User: The target is an HTH hxlR-type domain-containing protein: MFKFRGNEYPCCASLTMGIIGGKWKTVILFHLMEKTLRYSELRKEMPTVTERTLSLQLKALEEDGLIKRKVYTSKPPLKVEYSLTDFGKTLIPLIRSIVDWGDLVVEKYT

The starting binder is a nanobody, numbered sequentially rather than by an antibody scheme: QVQLVETGGGLVQPGGSLRLSCTASGFSLRIYIMTWYRQAPGKQRELVAVIGTSSSATNYTDSVRGRFTISRDNTKNMVYLQMNSLKPEDTAVYYCNVPGSESWGQGTQVTVSS

Here is the predicted structure of the unmutated complex.
């Protein structure tokens, strides 16, 4: 078993899914591989997710070292931007493959 | 303000054609699976067509396959439904949607009648 941030994983596939799996983390990563986005821009680009859910997903991705948060102001309203870390950028080919396979599912099923 | 607005409906004779448009505002369609649904009076809303991230990643319900074509233009933030060889059975209100969204637009009425 490999331990990562309080969880144990039997193989690298399960480790990867533990880090980036779920409904929203891959969507966030897909947006951020295109460009750096402010929190408000992510909210606009992901209209079906709640603010609480988005905030929790962003925090998890940041804690896992995949994205970085940069605050430009110390006073409200805060200007906060998100971008991929250097480690997060290593996911780009994987995210593209995930999307391509999802397109095969769309083509095969209704 | 996030909206999906359907346009292009109308009254058409059997065998005719219409092109529906779905315009998104307040968010980008680019990465989302997009769908067209329709709802005839007294019936449940049914899937018509789906398009994935790639413009070639499409699928259709059997009753419209070969007659309808879904497409997307991400630069205009739009999805289209080209409807050819229309039948009276295609009469319905047509809606576009992002899967999993519970927010629906007003839709656009398509009526196929002689």
């Amino acid at each position: 078993m490999f331990k990562f941030r309080g969880n144990e994983y039997p193989c690298c596939a399960s480790l990867t899914m533990g880090i980036i799996g779920g409904k929203w983390k891959t969507v966030i990563l897909f947006h951020l591989m295109e460009k750096t986005l402010r929190y408000s821009e992510l909210r606009k680009e992901m209209p079906t997710v709640t603010e609480r859910t988005l905030s929790l997903q962003l925090k998890a991705l940041e804690e896992d070292g995949l994205i970085k948060r940069k605050v430009y102001t110390s006073k409200p309203p805060l200007k906060v931007e998100y971008s991929l870390t250097d480690f997060g950028k290593t996911l780009i080919p994987l995210i593209r493959s995930i999307v391509d396979w999802g397109d095969l599912v769309v083509e095969k099923y209704t | 303000q996030v909206q999906l607005v359907e346009t292009g409906g109308g009254l058409v004779q059997p065998g005719g054609s219409l092109r529906l448009s779905c315009t998104a505002s307040g968010f980008s369609l680019r990465i989302y699976i997009m769908t067209w649904y329709r709802q005839a009076p007294g019936k449940q809303r049914e899937l018509v067509a789906v398009i994935g991230t790639s413009s070639s990643a499409t699928n259709y319900t059997d009753s419209v396959r070969g007659r309808f074509t879904i497409s997307r233009d991400n630069t205009k933030n739009m999805v289209y439904l080209q409807m050819n060889s229309l039948k009276p059975e295609d009469t319905a209100v047509y809606y576009c949607n992002v899967p999993g969204s519970e927010s629906w637009g007003q839709g656009t009425q398509v009526t196929v009648s002689s």

Expert: All structures and binding effects here are computed, not measured, and may be mistaken.

User: In the binder's CDR1, G26 grazes target K44, and I31 rests against target F30 and H31. Could G26→D with I31→Y boost binding?

Expert: Yes, a large boost is predicted, and this mutant becomes the incumbent, the design to build on. D26 still only grazes K44, while Y31 keeps both partners and reaches target E34. Binder S28 adds a hydrogen bond to target E45, and binder Y32 now meets target H31. The broad ring plausibly covers more of the helical surface, though the two changes cannot be separated.

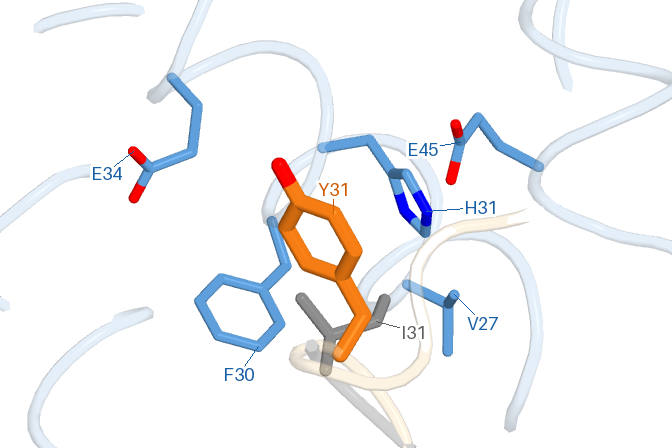
I31→Y beside target F30, H31 and E34, with the old side chain gray, the new one orange and target residues blue. In every panel, a dashed line is a polar contact in that particular model; the text goes by what most predictions agree on, which may be fewer bonds.

User: In CDR2, S56 skims target E107, while N59 hydrogen-bonds to the backbone of target V106, E107 and Y109 and touches T110. Does S56→F with N59→L make a weaker binder?

Expert: Yes, it is predicted to be far weaker. No reliable binding arrangement emerges. Leucine cannot form asparagine's side-chain hydrogen bonds, a likely cost, although F56 may contribute.

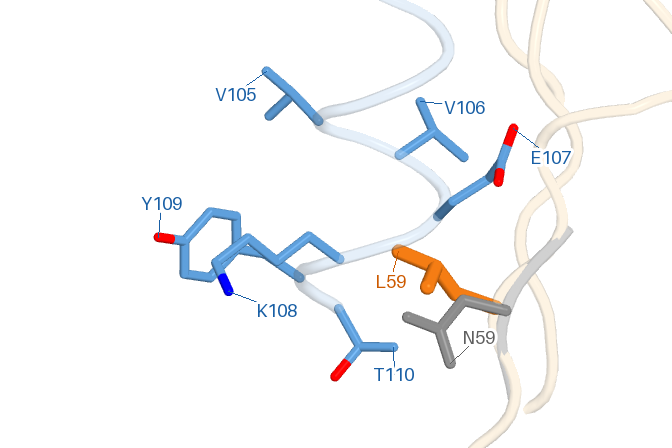
N59→L laid onto the incumbent's pose, near target V106, E107, Y109 and T110.

User: State how S56→R with N59→D, replacing those same residues, alters the interaction.

Expert: The modelled interaction is greatly diminished. R56 hardly reaches target E107. D59 hydrogen-bonds to target Y109 and T110 but loses the backbone bonds to V106 and E107. Aspartate lacks the amide's donor group and brings negative charge beside E107, which may explain the pair's result.

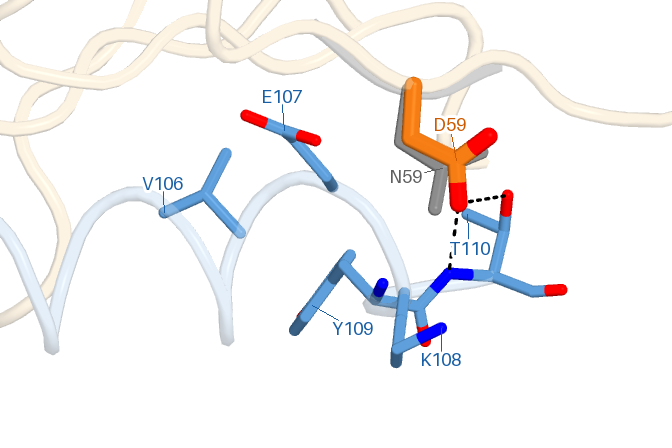
N59→D beside target V106, E107, Y109 and T110.

User: Binder R30 forms a salt bridge with target E34. Binder T53 touches target V99 and makes a backbone hydrogen bond to D103. Rate R30→K with T53→F: helps, hurts, or neutral?

Expert: It helps in the prediction, and both changes join the incumbent. K30 preserves the salt bridge, F53 adds target F30 to threonine's contacts, and binder Y31 gains a hydrogen bond to target E34. The phenyl ring may fill this hydrophobic patch better, though lysine could share the credit.

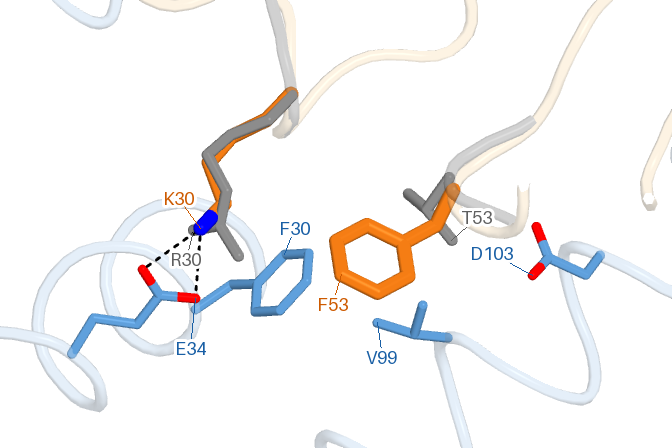
T53→F and R30→K with target F30, E34, V99 and D103.

User: Binder F27 lies against target E45 and P47. Does F27→L give the target a stronger partner than the incumbent?

Expert: No, a weaker one is expected. L27 keeps E45 but loses P47. Aromatic rings often stack well on proline, and leucine probably fits that surface less snugly.

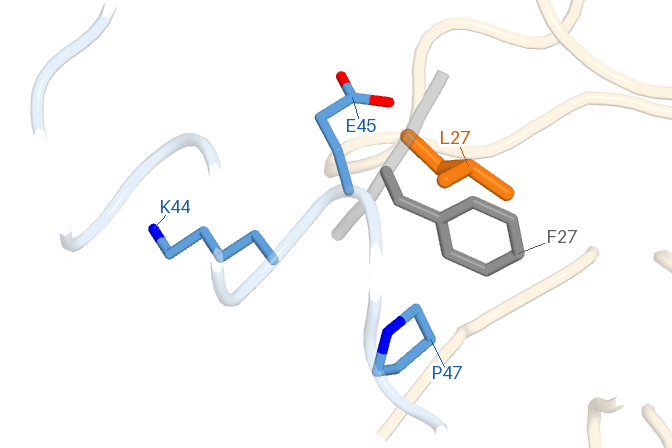
F27→L near target K44, E45 and P47.

User: Binder Y31 covers target F30, H31 and E34, hydrogen-bonding to the last. Classify binding after Y31→S as increased, decreased, or unchanged.

Expert: Predicted binding is sharply decreased. S31 touches F30 and hydrogen-bonds to H31 but misses E34. Binder Y32 trades target H31 for P47, and binder F27 and S28 lose contacts with target E45. Tyrosine's bulk seems to help seat the whole loop.

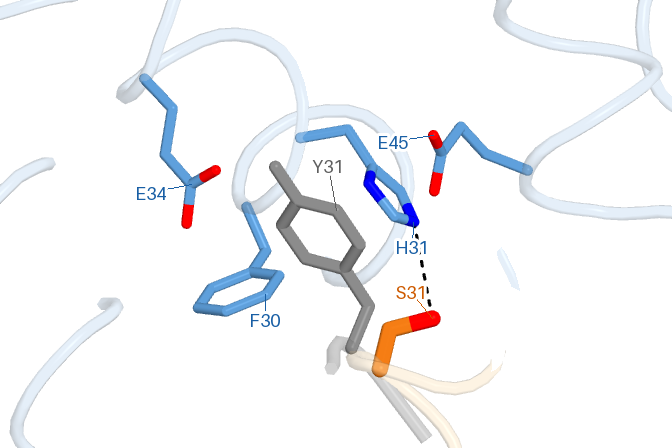
Y31→S beside target F30, H31 and E34.

User: Binder D26 brushes target K44, next to F27 on target E45 and P47. Could D26→L with F27→V boost binding?

Expert: No, computed binding drops steeply. Both new residues make only glancing contact. Valine is probably too short to replace the ring, though L26 may also matter.

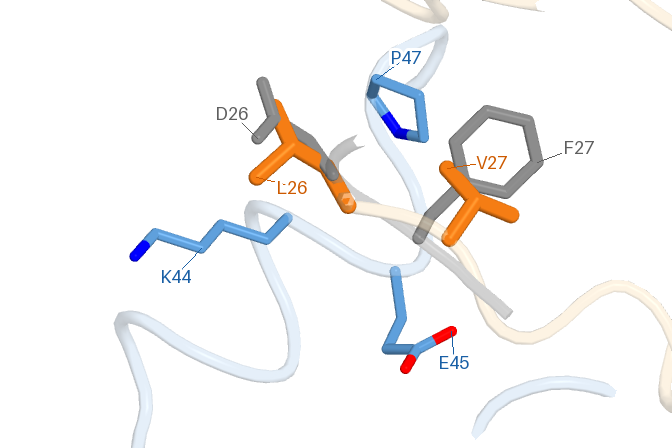
F27→V and D26→L near target K44, E45 and P47.

User: In CDR2, G52 lightly touches target D103 and V106, and the S54 backbone hydrogen-bonds to D103. Does G52→P with S54→D weaken the binder?

Expert: Yes, severely, according to the prediction, which cannot place this mutant with confidence. Proline might distort the loop, and aspartate might repel target D103.

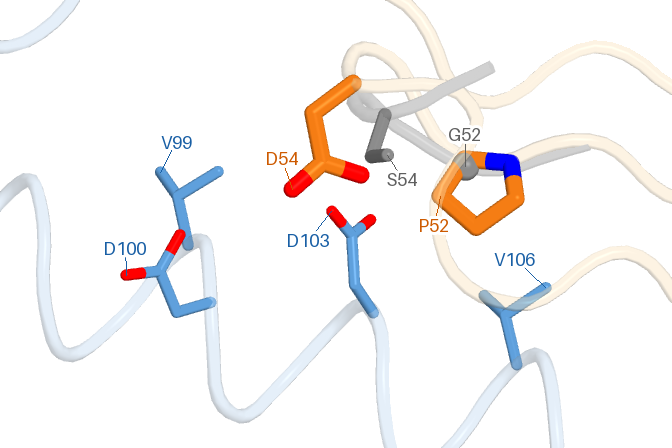
G52→P and S54→D laid onto the incumbent's pose, near target D100, D103 and V106.

User: Binder F27 sits on target E45 and P47, while binder S56 just reaches target E107. How does F27→Q with S56→R alter the interaction?

Expert: The predicted interaction is much diminished, with no dependable structure to inspect. Swapping the ring for a polar chain is a plausible cause, but R56 is not ruled out.

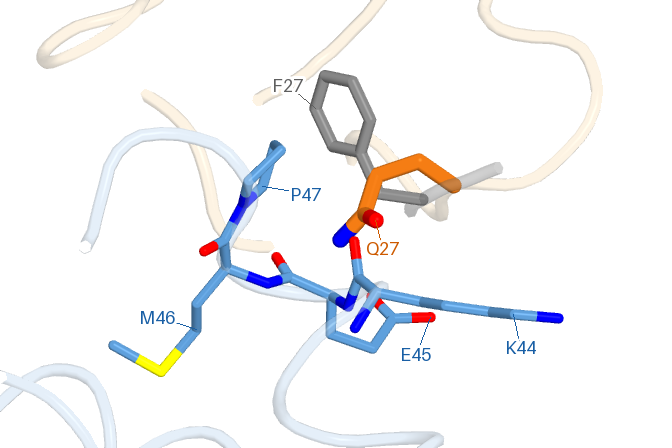
F27→Q laid onto the incumbent's pose, near target E45 and P47.

User: V98, in CDR3, has no consistent target contact. Does V98→L help, hurt, or make no difference?

Expert: It is predicted to help, and the incumbent takes on L98. Leucine rests against target T48, so its extra length probably closes a gap that valine leaves open.

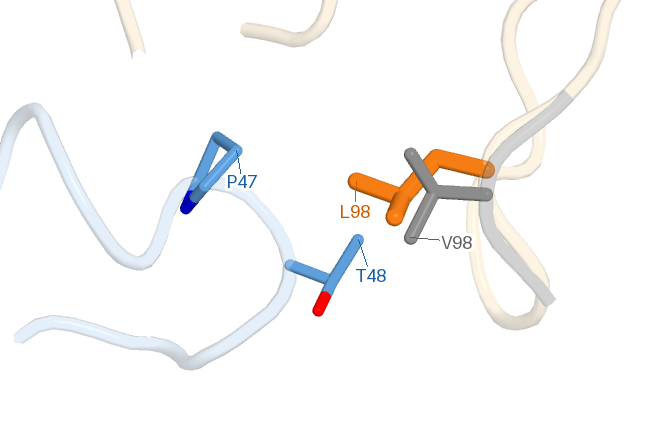
V98→L beside target P47 and T48.

User: Binder Y31 spans target F30, H31 and E34, and binder I33 meets target V106. Would Y31→E with I33→V make a stronger partner?

Expert: No, a far weaker one in the model, and its placement is uncertain. Glutamate removes the aromatic surface and may repel target E34, while valine may fall short of V106.

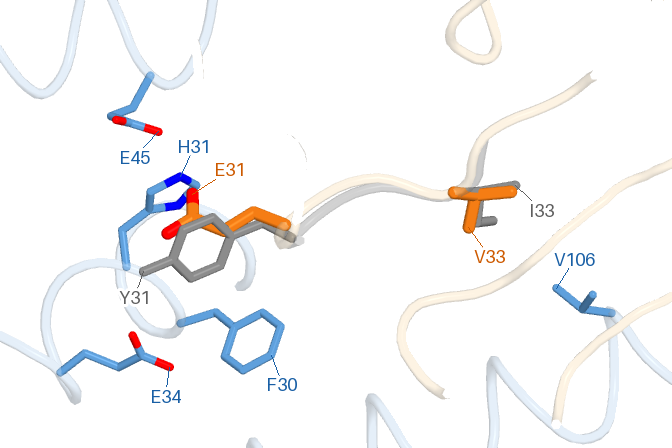
Y31→E and I33→V laid onto the incumbent's pose, near target F30, H31, E34 and V106.

User: Binder D26 grazes target K44. Binder F53 nestles against target F30, R96 and V99, with its backbone bonded to D103. Classify the effect of D26→W with F53→L.

Expert: Computed binding is decreased. W26 only skims target K44 and E45. L53 loses R96 but retains the other contacts, suggesting that leucine partly substitutes for the ring, though W26's share is unknown.

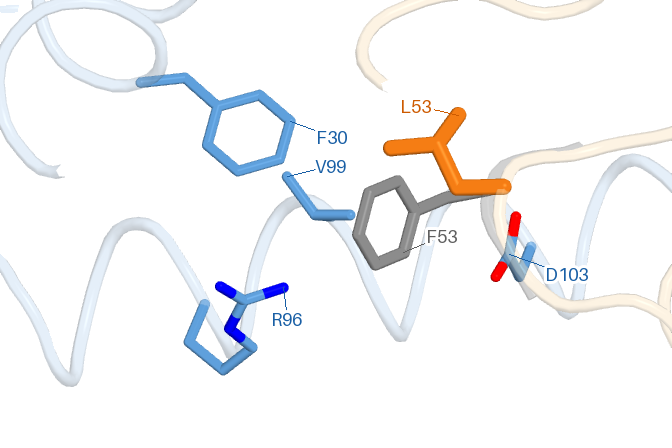
F53→L among target F30, R96, V99 and D103.

User: Binder Y32 leans on target H31 and hydrogen-bonds to the backbone of target E45. Could Y32→N boost binding?

Expert: No, a large reduction is predicted. N32 merely brushes target E45 and P47. Binder F27 loses target E45, binder Y31 loses target E34, and binder S28 shifts its backbone bond from E45 to target K44. Asparagine appears too short to bridge the two target helices and steady CDR1.

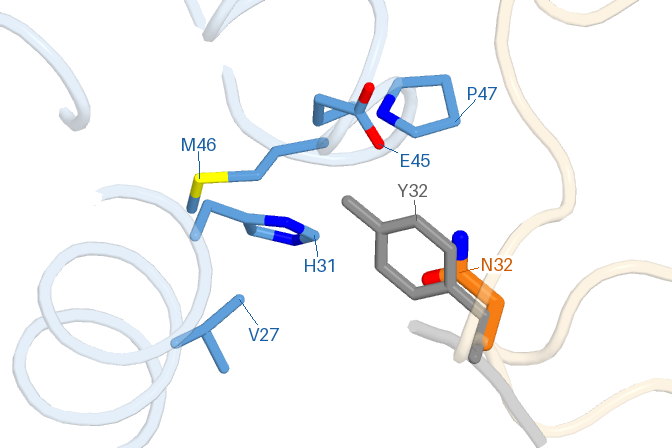
Y32→N near target H31, E45 and P47.

User: Binder F27 contacts target E45 and P47, and binder F53 contacts target F30, R96, V99 and D103. Does F27→R with F53→Y make a weaker binder?

Expert: Yes, much weaker by prediction. R27 retains only P47, and Y53 gains a hydrogen bond to target E34 but loses R96. Binder V2, Y32 and L98 also lose target P47, H31 and T48, respectively. Either change could be unsettling the wider interface.

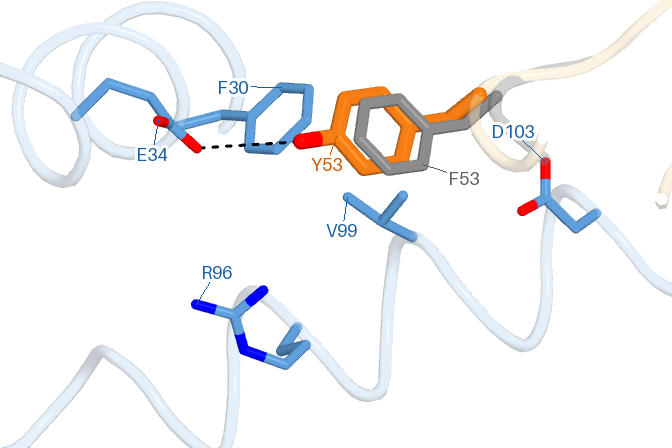
F53→Y among target F30, E34, R96, V99 and D103.

User: Binder S28 hydrogen-bonds to target E45 through both backbone and side chain. State how S28→Y alters the interaction.

Expert: It is strongly diminished in the model. Only the backbone bond survives. Serine's short side chain probably sets its hydroxyl beside the carboxylate, whereas tyrosine holds it too far out.

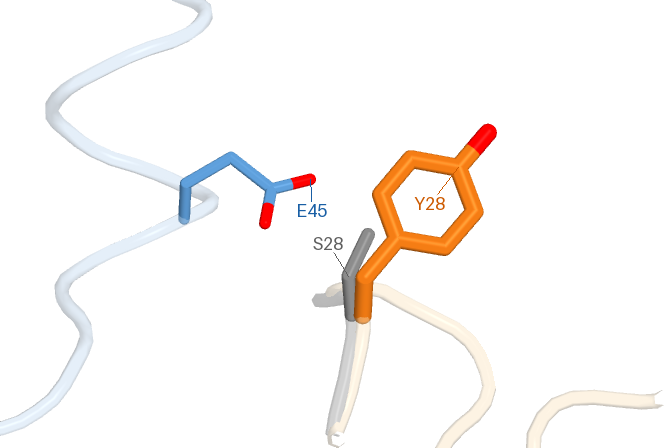
S28→Y beside target E45.

User: Binder F27 rests on target E45 and P47, and binder Y31 on target F30, H31 and E34. How do you rate F27→L with Y31→W?

Expert: It hurts predicted binding badly. Both residues keep their partners, but binder Y32 loses target H31 and binder L98 loses target T48. Leucine is already unfavorable alone, and bulky tryptophan may nudge its neighbors, but the contacts do not fully explain so large a drop.

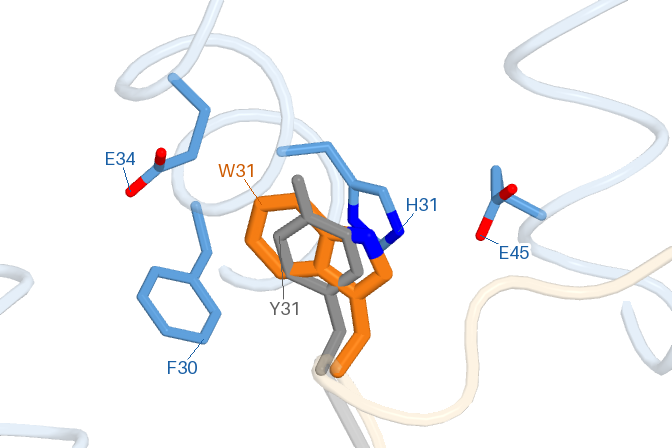
Y31→W beside target F30, H31 and E34.

User: Which design is best overall, and what does this target want from a binder?

Expert: The best carries G26→D, R30→K, I31→Y, T53→F and V98→L. Its interface is confidently modelled, and it is predicted to bind far better than the start: QVQLVETGGGLVQPGGSLRLSCTASDFSLKYYIMTWYRQAPGKQRELVAVIGFSSSATNYTDSVRGRFTISRDNTKNMVYLQMNSLKPEDTAVYYCNLPGSESWGQGTQVTVSS

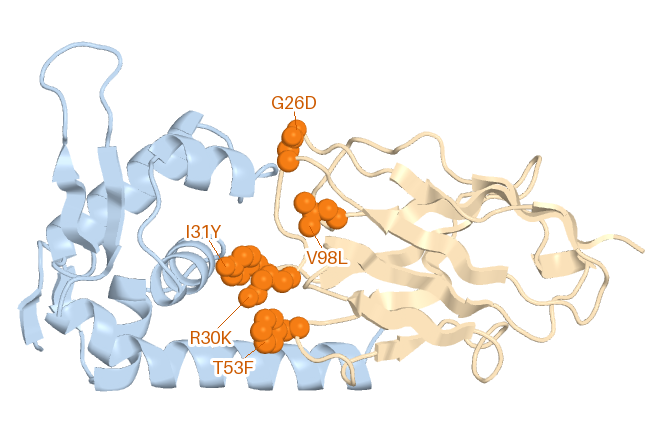
The final complex, with the target pale blue, the binder pale orange and the changed side chains as orange spheres.

The predictions favor an aromatic CDR1: F27 against target E45 and P47, Y31 across target F30, H31 and E34, and Y32 linking target H31 to E45. They also favor hydrophobic side chains with enough reach, namely binder F53 on target F30, R96 and V99, and binder L98 on target T48.

The favored polar contacts are a small hydroxyl at binder 28 for target E45, a positive charge at binder 30 for target E34, and an amide at binder 59 for the target's C-terminal backbone. Support for positions 30, 53 and 59 comes only from paired changes, and position 26 makes little contact.

The predictions argue against shrinking the CDR1 aromatics or putting a bulky ring at binder 28. Less certainly, they disfavor tryptophan at binder 31, proline at 52, and acidic side chains facing target E34, D103 or E107.